Side-chain replacements in a minibinder against a COQ10 START domain protein

A surface that mixes exposed nonpolar side chains with charged ones poses a problem of desolvation: a binder must cover the former without stripping water from the latter and offering nothing in return. The site considered here, on the coenzyme Q-binding protein COQ10 START domain-containing protein, sets phenylalanines, leucines and a methionine among lysines and a glutamine. All structures and effects described below are predicted, and none rests on a binding measurement.

Target sequence: MPAYSETKRLPYSADQMYDLVADVANYPKFLPWTAAARIKSVDDMGDHSVMMADLVVSFKVFREKFGSRVLLWPKARKIETAYIDGPFKYLESTWLFSDAEGDCDVHFEVDFEFRNKLLQGAAGMFFTQAMQTIVRAFERRAAELYGS

Starting binder of 94 residues: EEDFTDDDSLYLLEDDFAVLFIGNKLIIIYLDENDEVNFFVLDKKKGISYFLDKNGNRIKKSKSLGKELFKRAYKKLKNSPYFERLKEFIKLVQ

This is the structural model for those sequences.
């Protein structure tokens, strides 16, 4: 069961990091392998929002559109993603942003399994590096947006 | 514009057979006799080929299996835009 989990302290506020990750429409500008993003709906539930989004992911020749349901918890500074369609048996991820004396502890975790055995095998070869590359892209984007 | 780069490519050709082009390598992804994922790697820069198990460890398999896997990829990609890139690896299975 592949799982990736990382916590890293960054010199930005939890609100800044939450806003960066919540802005799914801008992912194609800076994330690797993200060709397009479409926000289909955002429903306000009071204490959280439910975003339905499609991402077009292009990893080498792997070109898939997949839909996700994103729960946005602005007060908790938490973002939860659940799979609704695409190539996965399941996919779940969580971002949590915690204040740390002017800095932010950024926590990311993801668990997934592809339906296709060969895609799951290929992911096993690249998964940790791929996740690290995505997290570093968010770090670089944060520096672009919030750094001096 | 939503263009993908074609330099690095993964093709799921059948439920149990895929081809990955990455850099100077061709990687054929297949299921072994125990229904486990294996990789046949052809590295044109180093001029070598080798097999990996599902955990990425080098394993020994026959040269005839390598030829069979390449022949299967060749047949499946013959009329594709990726055929010329595939042909760059022919020497490694001879």
């Amino acid at each position: 069961m592949p799982a990736y989990s990382e916590t890293k302290r960054l010199p930005y506020s939890a609100d800044q990091m939450y806003d960066l990750v919540a802005d799914v429409a801008n992912y194609p500008k800076f994330l690797p392998w993200t060709a397009a993003a479409r926000i289909k709906s955002v429903d306000d539930m009071g204490d959280h929002s439910v975003m339905m989004a499609d991402l077009v992911v292009s990893f080498k020749v792997f070109r898939e559109k997949f839909g996700s349901r994103v729960l946005l918890w602005p007060k908790a500074r938490k973002i939860e993603t659940a799979y609704i369609d695409g190539p996965f048996k399941y996919l779940e991820s969580t971002w949590l942003f915690s204040d740390a004396e002017g800095d932010c502890d950024v926590h990311f975790e993801v668990d997934f399994e592809f339906r296709n055995k060969l895609l799951q095998g290929a992911a096993g070869m690249f998964f940790t590096q791929a996740m690290q590359t995505i997290v570093r892209a968010f770090e670089r984007r944060a520096a672009e947006l919030y750094g001096s | 514009e939503e263009d993908f780069t074609d330099d690095d490519s993964l093709y799921l050709l059948e439920d149990d057979f895929a081809v990955l082009f990455i850099g100077n390598k061709l990687i054929i992804i297949y299921l072994d006799e125990n229904d486990e994922v294996n990789f046949f790697v052809l590295d044109k820069k180093k001029g070598i080929s080798y097999f990996l198990d599902k955990n990425g460890n080098r394993i020994k398999k026959s040269k005839s299996l390598g030829k069979e896997l390449f022949k299967r990829a060749y047949k499946k990609l013959k009329n594709s835009p990726y055929f010329e890139r595939l042909k760059e690896f022919i020497k490694l299975v001879q």

Each mutant is made from the best design so far and ranked against it. The starting design cannot be placed reliably on the target, so its contacts are unknown.

1. The first mutant changes valine 37 to leucine and phenylalanine 39 to valine, both in the binder's fourth strand. The predicted effect is that binding gets weaker. The mutant has no dependable placement either, so contacts cannot explain the result, and neither replacement can be blamed alone.

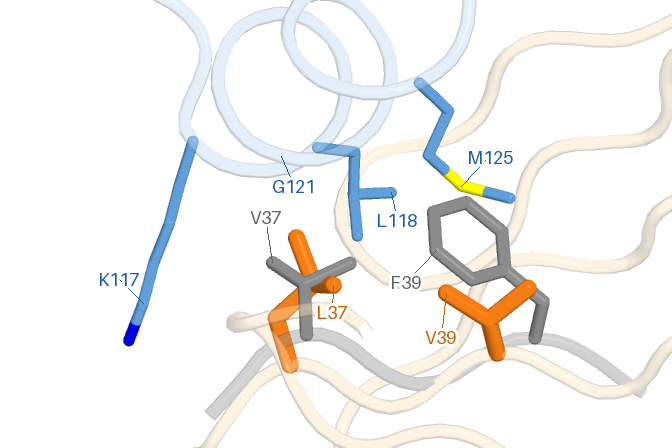
Valine 37 to leucine and phenylalanine 39 to valine, with old side chains in gray, new ones in orange, and target Lys117, Leu118, Gly121 and Met125 in blue. The close-ups each come from a single predicted structure, whose polar contacts are dashed; the text counts only contacts that most of the models share.

2. Leucine 12 to glutamate, in the binder's first strand, is paired with alanine 18 to methionine in the second. Swapping these in is predicted to leave an about equally good binder. Met18 lies against target Leu118 and Leu119, while Glu12 finds no lasting partner. The two replacements may each matter little or may offset one another, and neither is kept.

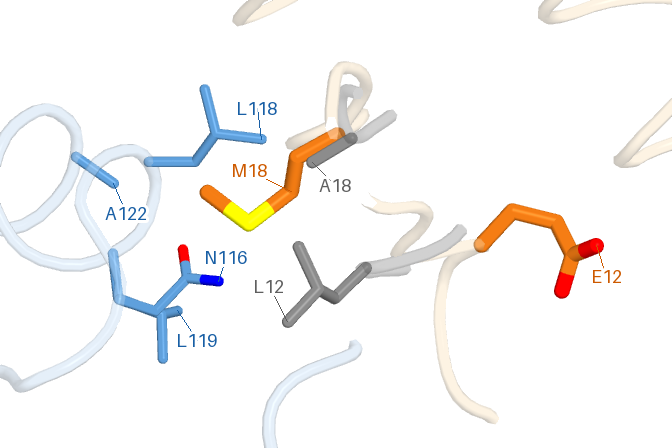
Alanine 18 to methionine and leucine 12 to glutamate, with target Asn116, Leu118, Leu119 and Ala122.

3. Phenylalanine 4 to alanine removes a ring from the binder's opening loop, and isoleucine 29 to leucine moves a branch point in its third strand. The computed call is no real difference. Leu29 rests on target Leu118 and Ala122, and Ala4 makes no persistent contact. Leucine plausibly preserves the nonpolar character of its position, but the starting design stands.

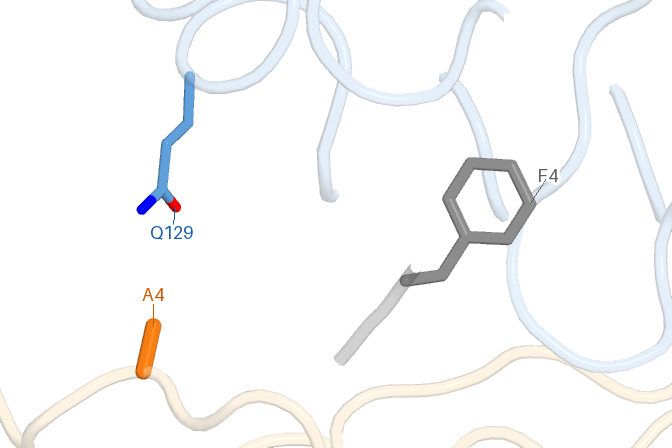
Phenylalanine 4 to alanine, with target Gln129 and the old binder overlaid on the new pose.

4. Leucine 31 to valine shortens a side chain of the binder's third strand. With valine in place, the binder is expected to roughly match the best design so far. Its position on the target remains uncertain, leaving no structural account of this tolerance, and the replacement is set aside.

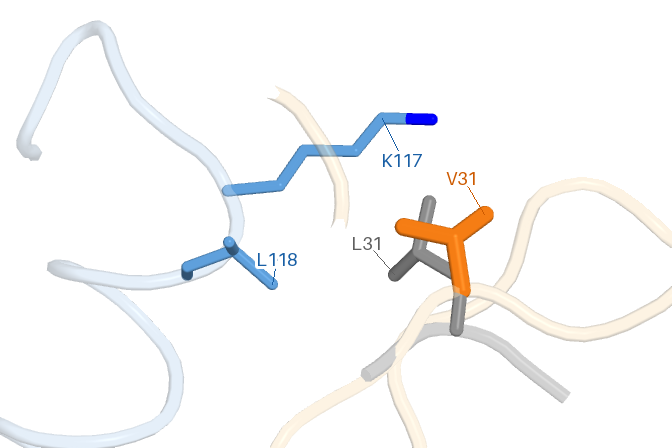
Leucine 31 to valine, with target Lys117 and Leu118.

5. Aspartate 6 to tryptophan exchanges a small acid in a binder loop for a large aromatic group. Relative to the starting design, this mutant is predicted to bind about the same. Trp6 only grazes target Phe59, perhaps burying too little of its ring to matter, and is not retained.

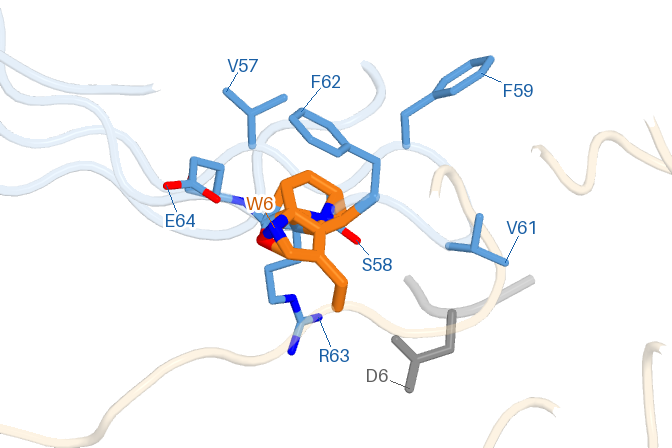
Aspartate 6 to tryptophan, with target residues including Phe59, Val61 and Phe62, and the old binder overlaid on the new pose.

6. Serine 9 to aspartate adds a negative charge to the binder's first strand. In predicted binding, the mutant is essentially unchanged. Asp9 sits against target Lys60, but any attraction may be cancelled by the cost of partly desolvating the charges. Serine stays.

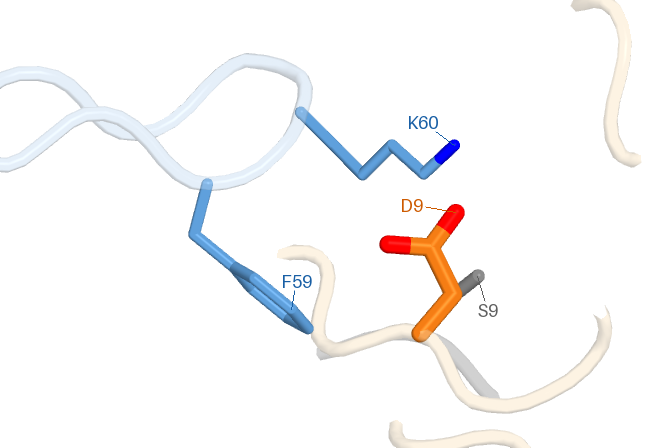
Serine 9 to aspartate, with target Phe59 and Lys60 and the old binder superposed on the new pose.

7. Leucine 20 to lysine, in the binder's second strand, accompanies phenylalanine 39 to leucine in the fourth. The predicted effect is weaker binding. No reliable complex emerges. A charge facing nonpolar surface and the loss of an aromatic ring are both plausible costs, which this pair cannot separate.

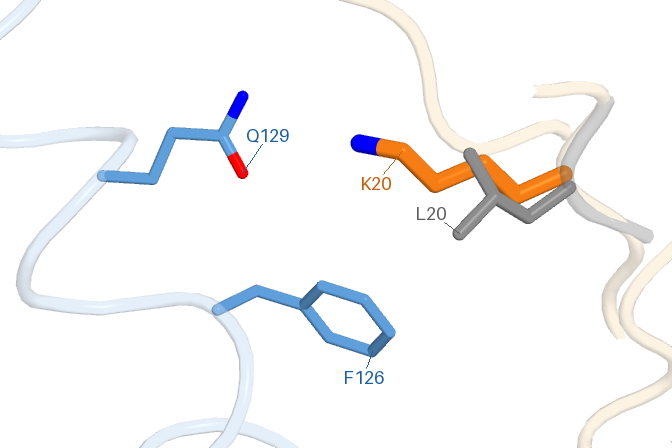
Leucine 20 to lysine, with target Phe126 and Gln129 and the old binder superposed on the new pose.

8. Leucine 12 to arginine places a long, positive side chain in the binder's first strand. Swapping it in is predicted to leave a weaker binder. Contacts cannot be assigned, but since the mutant carrying glutamate here holds level, positive charge may be the less suitable kind near a site that already bears lysines.

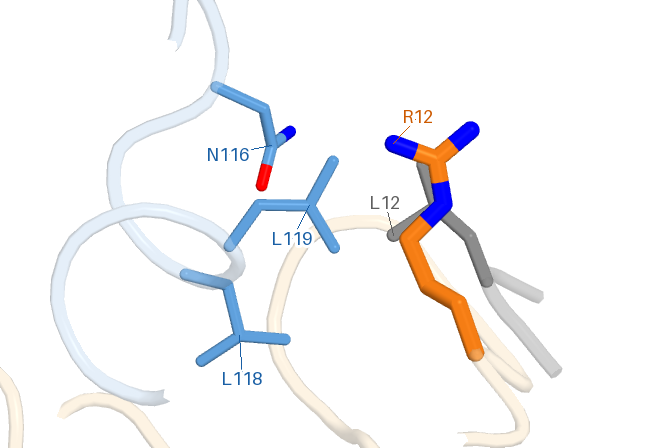
Leucine 12 to arginine, with target Asn116, Leu118 and Leu119.

9. Valine 37 to tryptophan greatly enlarges a side chain in the binder's fourth strand. The computed verdict is worse binding. The binding mode is unresolved, though excess bulk would fit both this result and that of the earlier mutant containing Leu37.

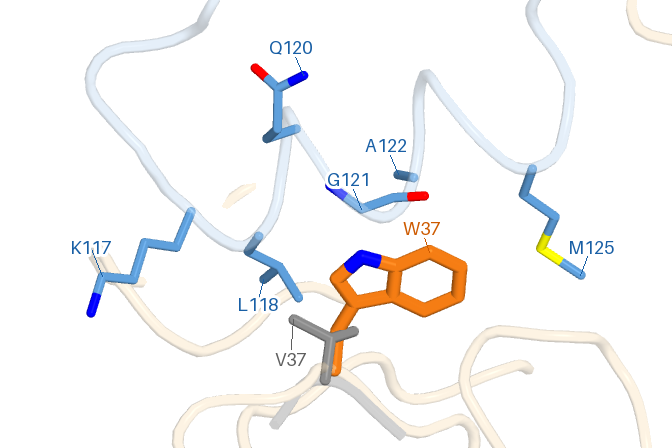
Valine 37 to tryptophan, with target Lys117, Leu118, Gln120, Gly121, Ala122 and Met125.

10. Leucine 12 to aspartate and valine 37 to tyrosine alter the binder's first and fourth strands. With both in place, the binder is predicted to underperform the best design so far, still the starting one. There are no trustworthy contacts to interpret. A larger residue at position 37 again accompanies a loss, although Asp12 may contribute.

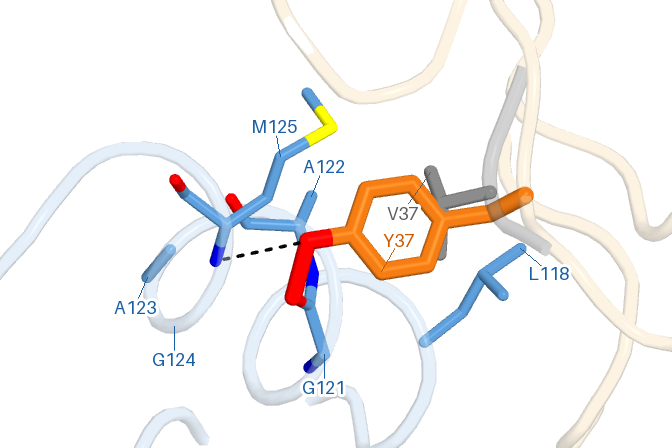
Valine 37 to tyrosine, with target residues including Leu118, Gly121 and Met125, and the old binder overlaid on the new pose.

11. Leucine 20 to methionine, in the binder's second strand, comes with tyrosine 82 to aspartate in a loop; neither old residue has known partners. Relative to the starting design, this mutant is expected to bind far better. The complex is now well defined: Met20 packs against target Ala122 and Phe126, and Asp82 forms a salt bridge with target Lys60. Unbranched methionine may adapt to the space beside the small alanine while the ion pair helps orient the binder. The credit cannot be divided, and both replacements are carried forward.

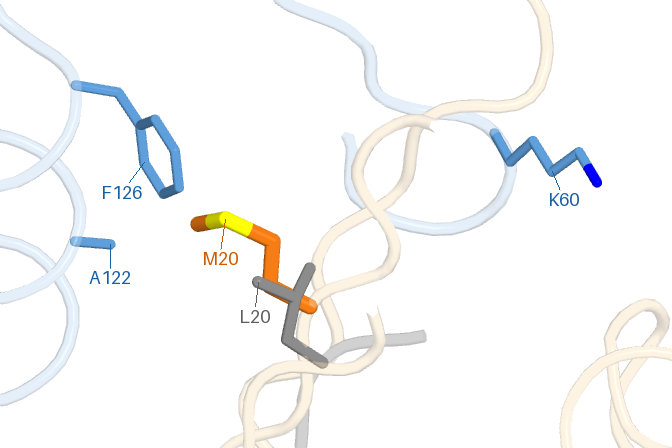
Leucine 20 to methionine, with target Lys60, Ala122 and Phe126.

12. Glutamate 14 to leucine changes a first-strand residue that brushes target Leu118, and phenylalanine 39 to isoleucine changes one that covers target Gly121 and Met125. The predicted effect is much weaker binding. The binder loses its defined placement. Glycine leaves a shallow patch on a helix that a flat ring can cover, which may explain why valine, leucine and isoleucine at position 39 all appear in poorer mutants, though none is tested alone.

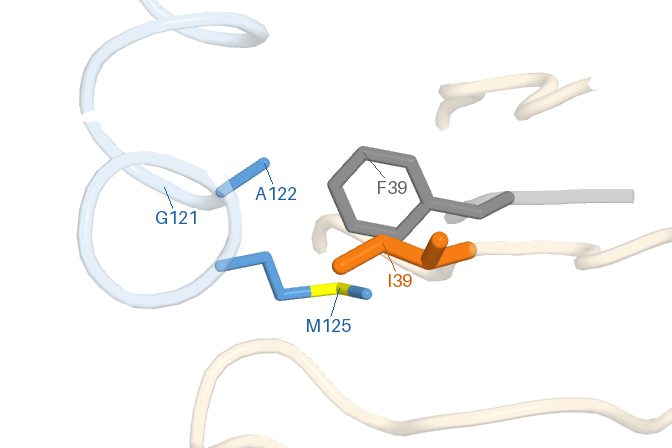
Phenylalanine 39 to isoleucine, with target Gly121, Ala122 and Met125.

13. Leucine 52 to glutamine alters a residue of the binder's fifth strand that just reaches target Met125. Swapping in glutamine is predicted to give a stronger binder. Gln52 touches Met125 just as lightly. Elsewhere, binder Phe4 gains packing against target Phe59 and binder Leu10 against target Phe62, while a backbone hydrogen bond between binder Glu2 and target Gln129 is lost. An amide may suit this peripheral position and allow a small resettling of the interface. This mutant becomes the best design so far.

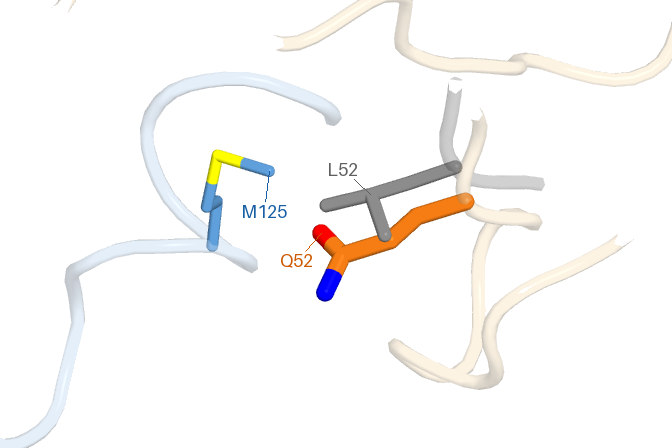
Leucine 52 to glutamine, with target Met125.

14. Serine 9 to asparagine changes a residue lying against target Lys60, and aspartate 15 to leucine a loop residue that skims target Leu118. The computed call is far worse binding. Asn9 meets target Phe59 and Lys60, and Leu15 remains marginal. However, binder Asp82 loses its salt bridge, binder Leu10 leaves target Phe62, and binder Ile27 leaves target Phe126. These scattered losses suggest a shift of the binder that either replacement could cause.

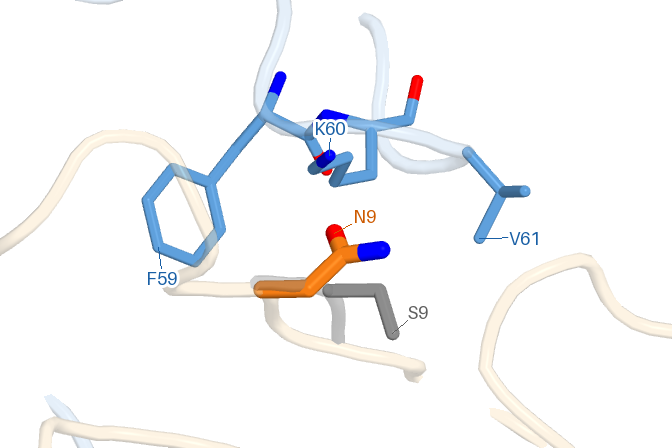
Serine 9 to asparagine, with target Phe59, Lys60 and Val61.

15. Phenylalanine 17 to leucine trims a second-strand residue in glancing contact with target Leu118, and aspartate 35 to serine alters a fourth-strand residue with a backbone hydrogen bond to target Lys117. With both in place, the binder is predicted to outperform the best design so far. Leu17 keeps the light contact and Ser35 the hydrogen bond, while binder Leu12 ceases to pack against target Phe62. The contacts do not explain the gain. Both replacements are carried forward.

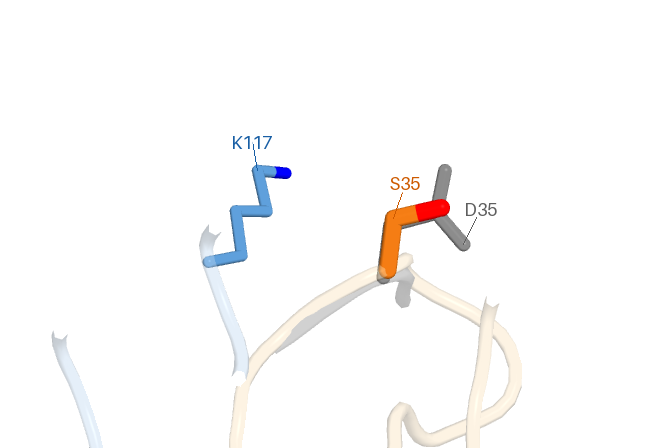
Aspartate 35 to serine, with target Lys117.

16. Aspartate 6 to glutamine and aspartate 16 to threonine neutralize binder loop residues that lightly touch target Lys60 and Leu118, respectively. Relative to the best design so far, the mutant is predicted to bind far worse. The contacts are unchanged and offer no explanation. Reduced long-range attraction to the target's lysines is possible, but charge alone is insufficient, since Asp6 is replaced without penalty in the starting design and Asp35 is removed in an improved mutant.

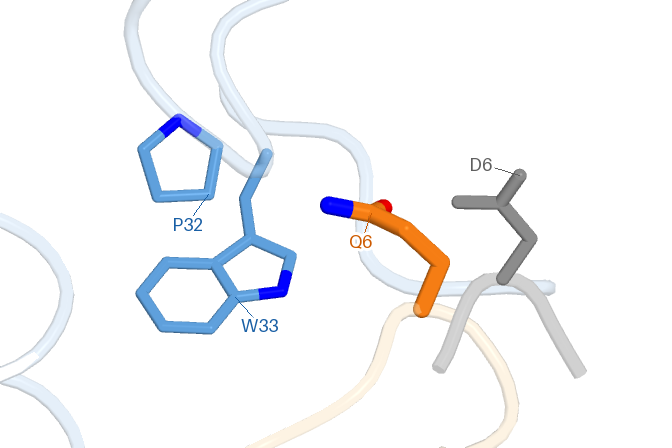
Aspartate 6 to glutamine, with target Pro32 and Trp33.

17. Leucine 10 to phenylalanine enlarges a first-strand residue seated on target Phe59 and Phe62, while lysine 60 to glutamate reverses the charge of a binder loop residue with no regular target partner. In predicted binding, the mutant is impaired. Phe10 keeps both contacts and extends to target Leu119 and Ala122, and Glu60 remains unengaged. Binder Leu12 gains target Leu118, but binder Ile22 loses target Phe59. The ring may disturb neighbouring packing, although its effect is not isolated.

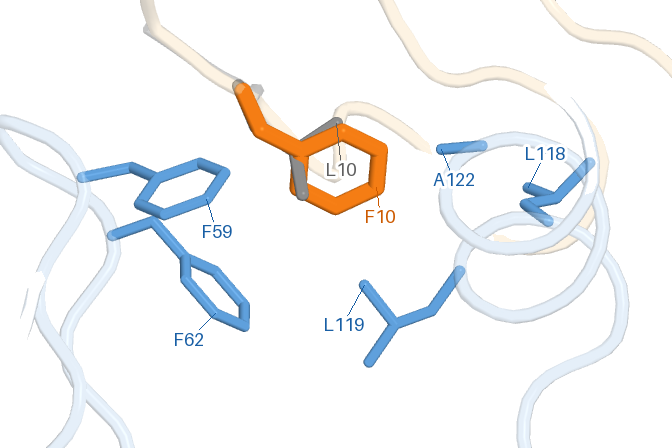
Leucine 10 to phenylalanine, with target Phe59, Phe62, Leu118, Leu119 and Ala122.

18. Serine 9 to alanine removes the hydroxyl from a binder residue resting on target Lys60. The expected effect is that binding weakens. Ala9 still meets that lysine, and binder Phe4 gains contact with target Thr133, so no lost contact accounts for the result. A small polar group may be preferred here, consistent with the earlier tolerance of aspartate; the poor asparagine mutant is confounded by its second replacement.

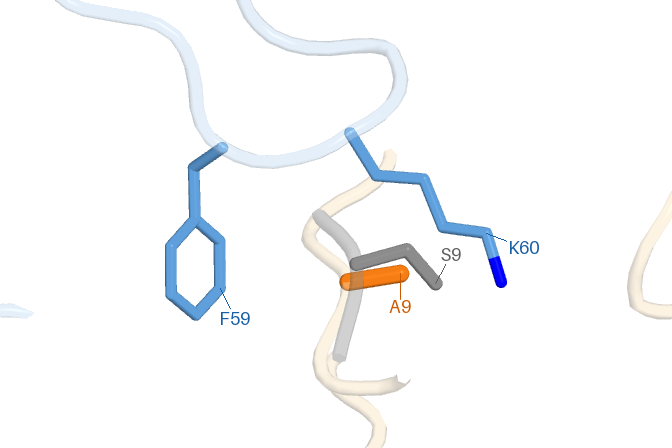
Serine 9 to alanine, with target Phe59 and Lys60.

The best design overall is mutant 15, which carries Leu17, Met20, Ser35, Gln52 and Asp82. It has a confidently modelled interface and is predicted to bind far better than the starting design.

Final sequence: EEDFTDDDSLYLLEDDLAVMFIGNKLIIIYLDENSEVNFFVLDKKKGISYFQDKNGNRIKKSKSLGKELFKRAYKKLKNSPDFERLKEFIKLVQ

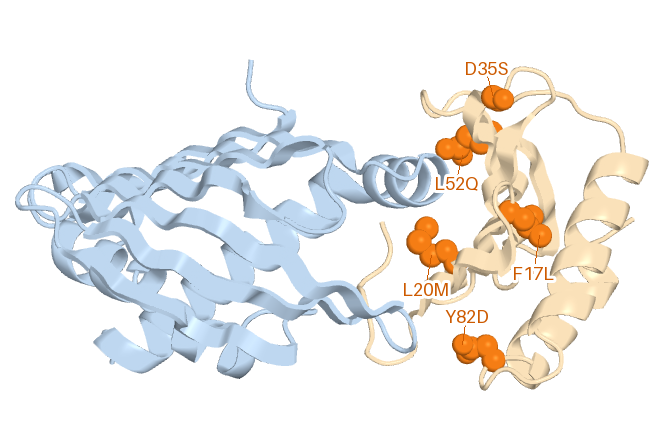
The whole final complex, with the target in pale blue, the binder in pale orange and side chains that differ from the start as orange spheres.

Against this target, the predictions favor a sheet of mostly moderate-sized nonpolar side chains. Binder Ala18, Met20, Ile27, Ile29 and Leu31 together cover the helical target residues Leu118, Ala122, Met125 and Phe126. Beside them, a compact Val37 meets target Lys117, and an aromatic Phe39 lies over target Gly121 and Met125. Binder Leu10, Tyr11 and Ile22 engage the target's Phe59, Val61 and Phe62 patch. Binder Phe4 reaches target Trp33 and Phe126, although the need for its ring is not established.

Around this core, the predictions favor polar partners: an acid at binder position 82 and serine at position 9 for target Lys60, a backbone hydrogen bond from position 35 to target Lys117, and glutamine over leucine at position 52. Binder Arg85 remains close to target Lys60, a possible repulsion left untested. Single replacements argue against tryptophan at binder position 37, arginine at 12 and alanine at 9. Paired replacements caution, less specifically, against lysine at 20, a ring at 10, an aliphatic residue at 39, and removal of the loop aspartates at 6, 15 and 16.